# A nanobody against a bacterial glycosyltransferase 2-like protein

Our target is a bacterial glycosyltransferase 2-like domain-containing protein, possibly just one domain of it: MNSIQSQRPLVTFALFAYNQEHFIRDAIRGALSQTYEPLEIILSDDCSSDRTFEIMQEMADAYEGPHQVRLNRSPENLGILGHLIDVGREARGSILVVAAGDDISKPERVAALIPMFQRSRRLGGG

The nanobody we start from is: DVQLVESGGGLVQPGGSLRLSCAASESIFKGNAMAWYRQGPGEQRELVAVIASDGITAYADSVKGRFTISRDNAKNMVYLLMSNLRPEDTAVYYCNRGKNNPWGQGTQVTVSS

Here is the predicted structure of the unmutated complex.
């Protein structure tokens, strides 16, 4: 890219959920509504026994927006720390944003967080 | 009048773990995103992790999958759990709510064999 890092960093927004079928739709709607681009969204299920993953699949399949959406499902319940390790390894973004399956993120959530990282990295060569 | 107090740093071997703590005044903490920064020798301060008041977190590439930020809103505390530490994680670590707020003294983390 030309002139002082005109290209914005890829961000990974990871939504971690476990047995949250009653909340997950609203949380996913928040994730999908993010205005920041380029954005990778990982919907990550921690081996739920309810409809959590089914809903993730349904909403990812219906999504037609600009973000890259991926599904992940752990073969066993890892808990938040184990999930963070796995998703951190898989995330393609240079900034990883993490939300829970009952968090509702406003559309500007990622956009509001990124300037904090960009200022600390503005001379790092991109 | 104490605004930020970082603690929990120390000397640790590569692969080890540390948990940093930050006690913040209510005026800095309440309703604000809180963050951990670090500054290595001869380097500029860099943001490593942030946690919003509602619990959403974000991590820099250099620490993703290894560090976990958390907060206790009742105690106005912020924590940074650092795992699988590497020599390049050696730095003074600071917590803050972001720019335009005075820094604390920080806490030194040294990772060496």
């Amino acid at each position: 890219m030309n002139s002082i890092q005109s290209q914005r960093p890829l961000v990974t927004f990871a939504l971690f959920a476990y047995n949250q079928e009653h909340f997950i739709r609203d949380a996913i709607r928040g994730a999908l509504s993010q205005t920041y681009e380029p954005l990778e969204i990982i919907l990550s299920d921690d081996c739920s026994s309810d409809r959590t993953f089914e809903i993730m699949q349904e909403m990812a399949d219906a999504y037609e927006g600009p973000h890259q959406v991926r599904l992940n499902r752990s073969p066993e319940n890892l808990g938040i720390l184990g999930h963070l390790i796995d998703v951190g390894r898989e995330a393609r973004g240079s900034i990883l944003v993490v939300a829970a399956g009952d968090d509702i993120s406003k559309p500007e959530r990622v956009a509001a967080l990124i300037p904090m990282f960009q200022r600390s990295r503005r001379l790092g060569g991109g | 009048d104490v605004q930020l107090v970082e603690s929990g740093g120390g000397l640790v071997q590569p692969g080890g773990s540390l948990r940093l703590s930050c006690a913040a005044s209510e005026s800095i903490f309440k309703g604000n995103a809180m963050a951990w920064y670090r500054q290595g020798p001869g380097e500029q301060r860099e943001l490593v992790a942030v946690i919003a008041s509602d619990g959403i977190t974000a991590y820099a590439d250099s620490v993703k999958g290894r560090f976990t930020i958390s907060r206790d809103n009742a105690k106005n505390m912020v924590y940074l759990l650092m795992s699988n530490l590497r020599p390049e994680d050696t730095a003074v670590y600071y917590c803050n709510r972001g720019k335009n707020n005075p820094w604390g003294q920080g806490t030194q983390v040294t990772v060496s064999s």

At the site, a target strand, I95 to A99, lies beside nonpolar helix residues: L84 on one hand, and L113, M116 and F117 on the other. The binder's CDR2 pairs with this strand, its T57 and Y59 making backbone hydrogen bonds to the target's V98 and L96. Binder L47 and V50 cover target M116 and F117, and binder D54 forms a salt bridge with target R109.

Numbering runs sequentially along each chain, without an antibody scheme. Every structure and every shift in binding here is computed, and none is measured. Each mutant is made from the best design so far, the working design, and compared with it.

## The CDR2 strand

We begin with Y59V, and the predicted effect is strongly negative. The tyrosine lies against target L84 and V98 while its backbone bonds to L96. With valine, the complex cannot be modelled reliably. Valine suits a strand, but it is probably too short to cover that surface, and nothing else makes up the loss.

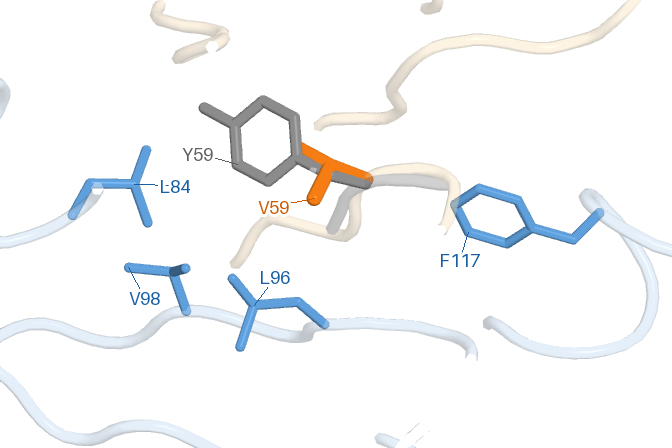
Y59V beside target L84, L96, V98 and F117, with the old side chain gray, the new one orange and the target's residues blue. In every panel, a dashed line is a polar contact in that particular model; the text counts only contacts that most of the models share.

Y59T also has a large negative predicted effect. Threonine is about the size of valine, and again no dependable arrangement emerges. Keeping a hydroxyl evidently does not make up for losing the ring.

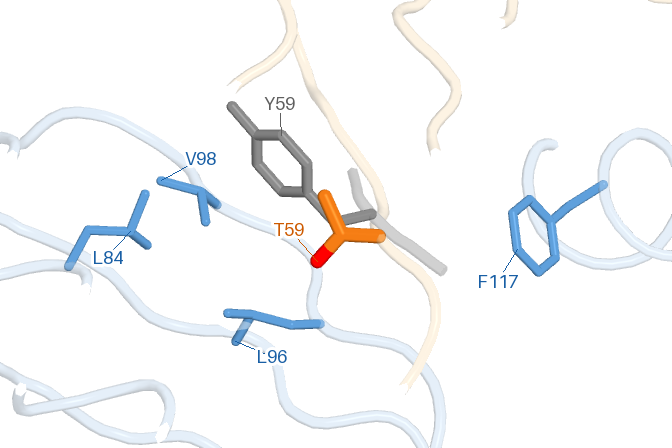
Y59T with target L84, L96, V98 and F117.

For V50L+T57S+Y59W, the prediction is sharply negative. The side chain facing target M116 and F117 grows, position 57 loses its strand-favoring branch, and the ring at 59 widens. Any of these could upset the fit, and with the binder's placement uncertain we cannot say which.

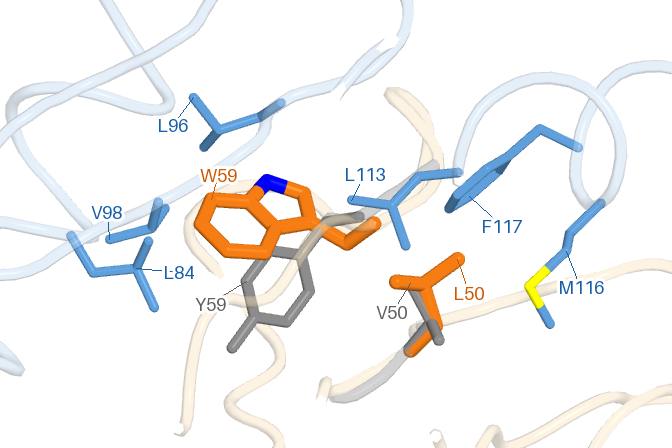
Y59W and V50L overlaid on the earlier design's pose, near target L84, L96, V98, M116 and F117.

## CDR1 and CDR3

Next comes N32H+A33S+K99I, whose predicted effect is heavily negative. None of these binder residues holds a steady contact with the target, yet the mutant has no trustworthy binding geometry. The contacts don't explain this, though altered loop shapes might.

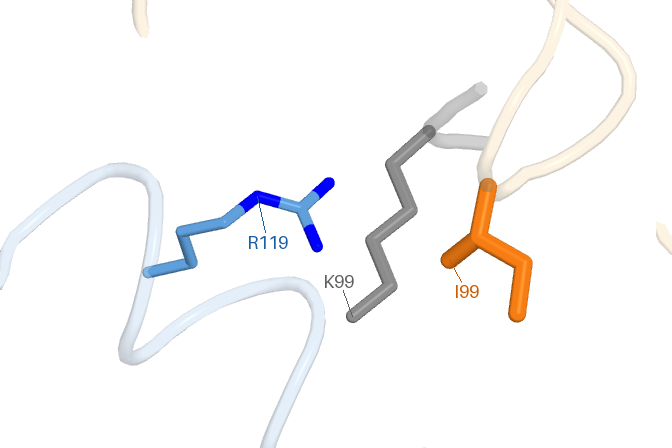
K99I overlaid on the earlier design's pose, near target R119.

G98A has a strongly positive predicted effect. The binder's glycine only grazes target M116, whereas alanine rests against it. The added methyl probably improves the nonpolar fit, and it may also make CDR3 less flexible. This single change goes into the working design.

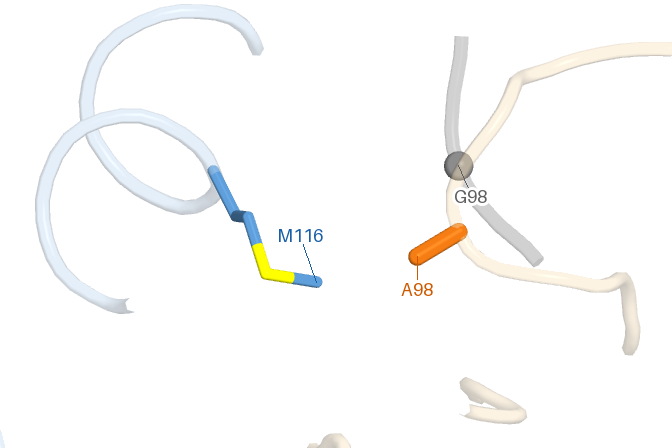
G98A beside target M116.

## CDR2 and position 98

With D54R+I56L, the predicted effect is strongly negative. Binder D54 pairs with target R109, and I56 nestles among A99, D103 and R109. The mutant cannot be placed with confidence. Swapping an attractive charge for a repulsive one is a plausible cause, although leucine's different branching could matter too.

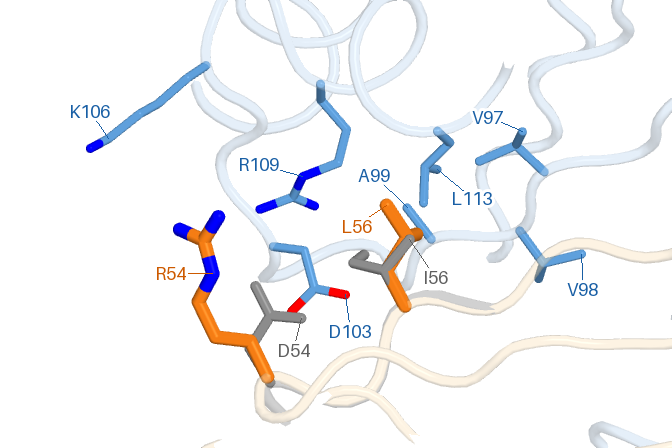
I56L and D54R overlaid on the earlier design's pose, near target A99, D103 and R109.

T57M+A58I comes out markedly negative in the prediction, and here we can follow the contacts. M57 keeps the backbone bond to target V98 and adds side-chain contact with it. I58 reaches target L113 as well as V97 and F117. But binder L47 and V50 lose M116, and I56 loses A99. The added bulk, perhaps at 58, seems to wedge the neighboring surfaces apart, so local gains come at a wider cost.

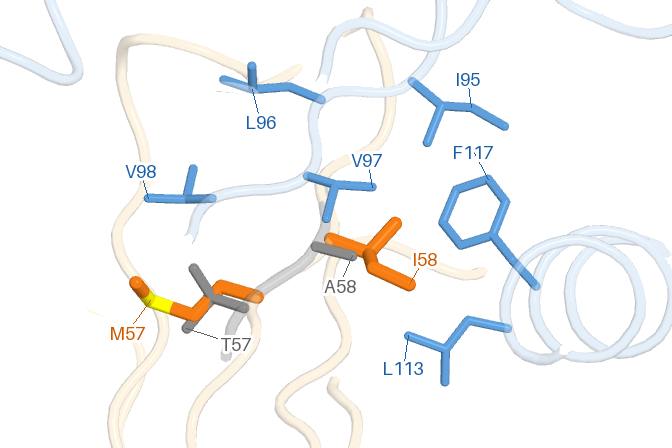
A58I and T57M with target V97, V98, L113 and F117.

The predicted effect of Y59L is large and negative. In the working design, the tyrosine touches target L84, L96 and V98, and leucine yields no credible complex. Nonpolar character alone does not appear to replace the ring here.

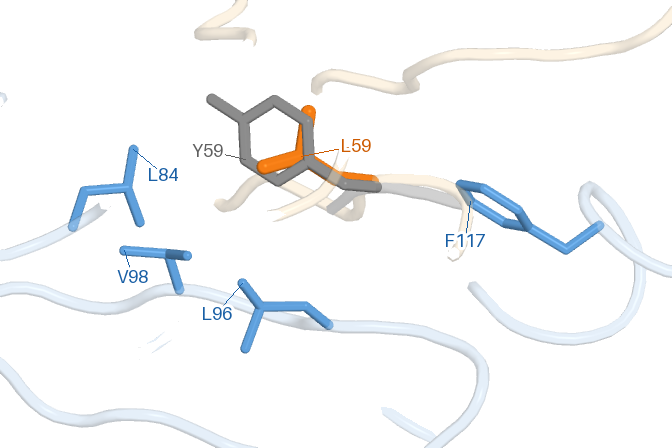
Y59L with target L84, L96, V98 and F117.

D54N+T57A+A98G gives a deeply negative predicted effect. It removes the charge facing target R109, trims the residue paired with V98, and takes back the methyl against M116. No reliable pose remains. We know alanine is favored over glycine at 98, but the other changes may share the blame.

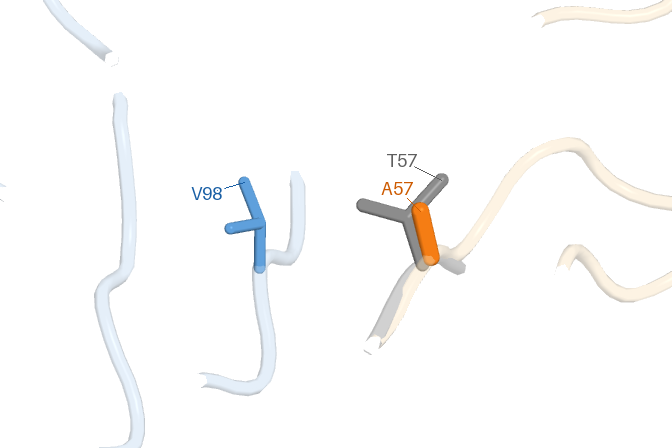
T57A overlaid on the earlier design's pose, beside target V98.

For T57F+A58I, the computed effect is again strongly negative. Both positions lie along the target's strand, with A58 facing V97 and F117, and this time the binder's position is unresolved. Both mutants containing A58I fare badly, which suggests limited room at 58, though that change is never tested alone.

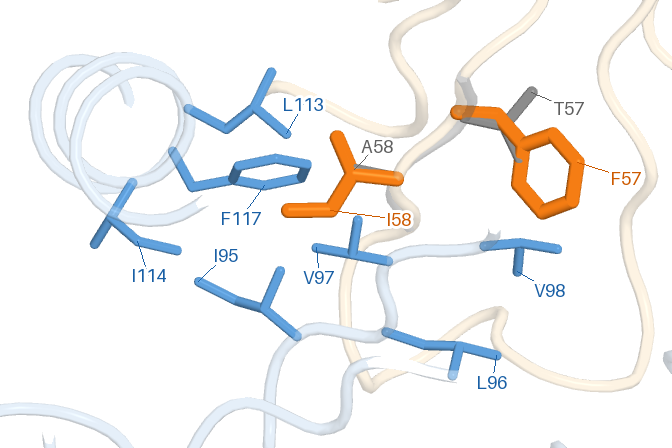
A58I and T57F overlaid on the earlier design's pose, near target V97, V98, L113 and F117.

Y59I has a strongly negative predicted effect as well. Isoleucine is nonpolar and comfortable in strands, but gives no convincing complex. It presumably cannot span target L84, L96 and V98 as the flat ring does.

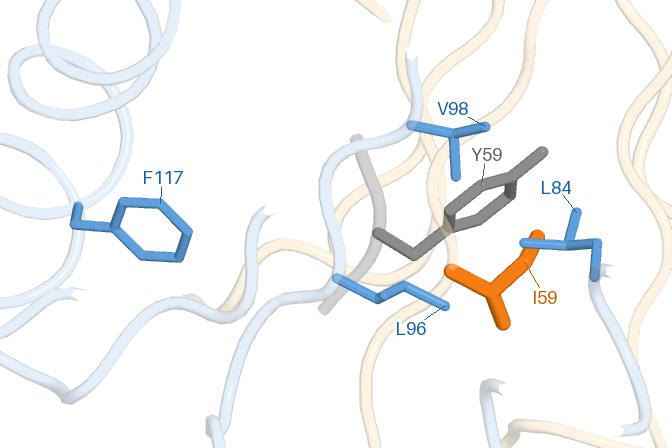
Y59I with target L84, L96, V98 and F117.

Now take I56V+A98P, where the predicted effect is positive. V56 keeps target A99 and R109 but, in this model, no longer touches D103. P98 stays against M116. Proline may stiffen CDR3, and valine may sit more easily beside the charged residues, but the contacts show no obvious gain and neither change can take the credit. Both enter the working design.

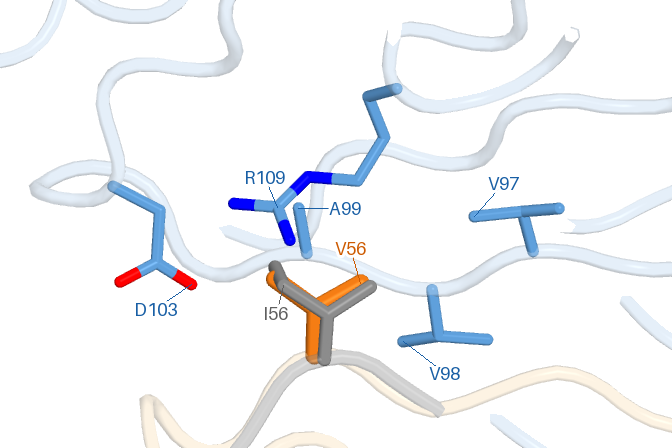
I56V with target V97, V98, A99, D103 and R109.

## CDR2 from position 52 to 59

On this new background, Y59L has a strongly negative predicted effect. The tyrosine now lies against target L96 and V98, and replacing it once more leaves the pose in doubt. The changes at 56 and 98 apparently do not compensate for the ring.

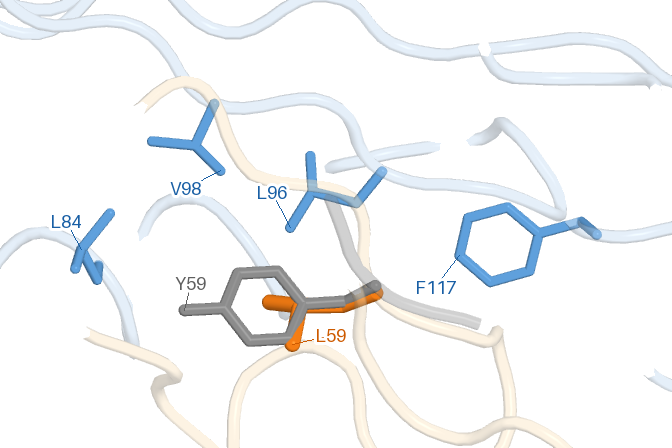
Y59L in the updated design, with target L84, L96, V98 and F117.

The prediction for D54S+T57P+Y59S is severely negative. Serine offers neither the charge for target R109 nor the ring for L96 and V98. Proline has no backbone NH to donate and fits poorly in a paired strand. Any of these could explain why no dependable complex appears.

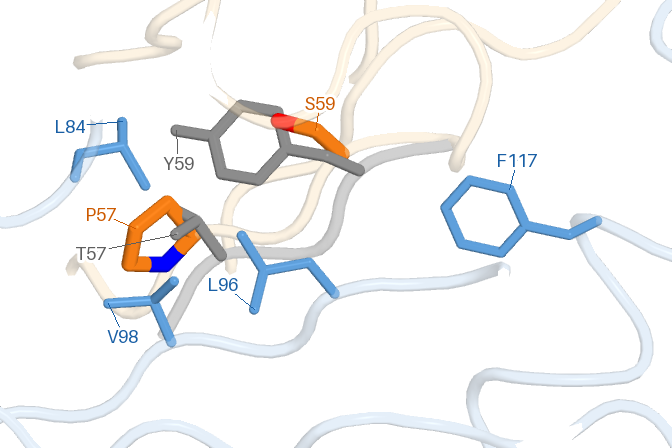
Y59S and T57P overlaid on the earlier design's pose, near target L84, L96, V98 and F117.

A52L+Y59I produces a large negative predicted effect. Binder A52 only brushes target R109, so leucine could reach further, but the model is too uncertain to show whether it does. Y59I fares badly alone on an earlier background and may be enough to account for this.

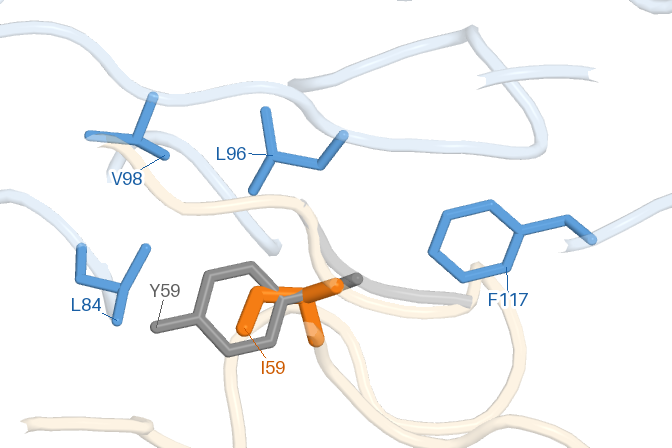
Y59I overlaid on the earlier design's pose, near target L84, L96, V98 and F117.

With D54W+V56Y, the predicted effect is steeply negative. Two large rings replace the aspartate that pairs with target R109 and the compact valine beside A99, and the binder finds no well-defined position. Lost charge pairing and crowding are both reasonable suspects.

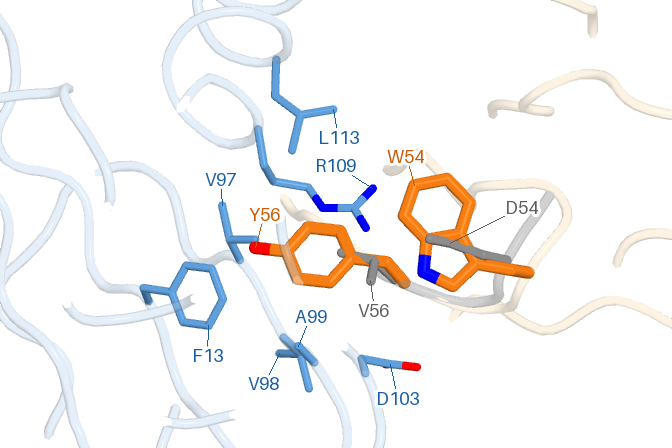
V56Y and D54W overlaid on the earlier design's pose, near target A99, D103, R109 and L113.

For A52L+T57F+Y59L, the predicted effect is positive. L52 now lies against target R109 and L113. F57 keeps the backbone bond to V98 and lays its ring against L84 and V98. L59 retains the backbone bond to L96, without the tyrosine's side-chain contacts.

Each of these changes has already appeared in a mutant that fared badly, so context matters. A likely reading is that the ring at 57 takes over the job of the ring at 59, with A58 still small between them and L52 adding contact. Their separate shares are unknown, and all three join the working design.

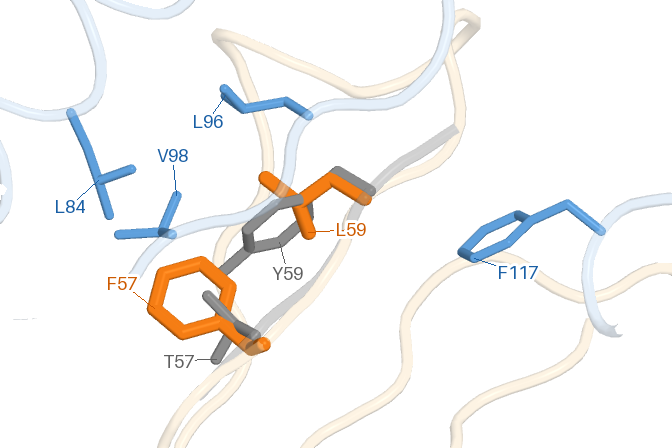
Y59L and T57F with target L84, L96, V98 and F117.

## The whole interface

That mutant is the best design overall. It carries A52L+I56V+T57F+Y59L+G98P, its interface is modelled with confidence, and its predicted binding is far better than that of the start.

Its sequence is: DVQLVESGGGLVQPGGSLRLSCAASESIFKGNAMAWYRQGPGEQRELVAVILSDGVFALADSVKGRFTISRDNAKNMVYLLMSNLRPEDTAVYYCNRPKNNPWGQGTQVTVSS

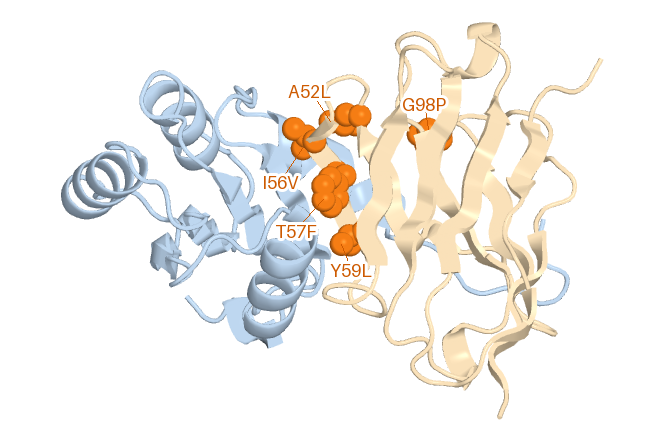
The whole final complex, target pale blue and binder pale orange, with side chains that differ from the start as orange spheres.

So what does this target want? The predictions favor a CDR2 that pairs with its strand, through backbone bonds from binder 57 and 59 to target V98 and L96. They also favor an aromatic ring over the surface around target V98 and L84: either tyrosine at 59, or phenylalanine at 57 accompanied by leucines at 52 and 59.

Around target M116 and F117, the preferred designs present nonpolar side chains: binder L47, V50, a small A58, A60, and alanine or proline at 98. Near target R109, they keep an acidic D54 and a compact branched residue at 56. The framework contributes too, with binder D61 and K64 hydrogen bonding to the target's loop from A91 to S94, though these positions are never varied.

The predictions argue against removing the ring at 59 without compensation, and against glycine at 98. With less certainty, because these changes come only in combinations, they discourage bulk at 58, a large ring at 56, proline at 57, and losing the negative charge at 54.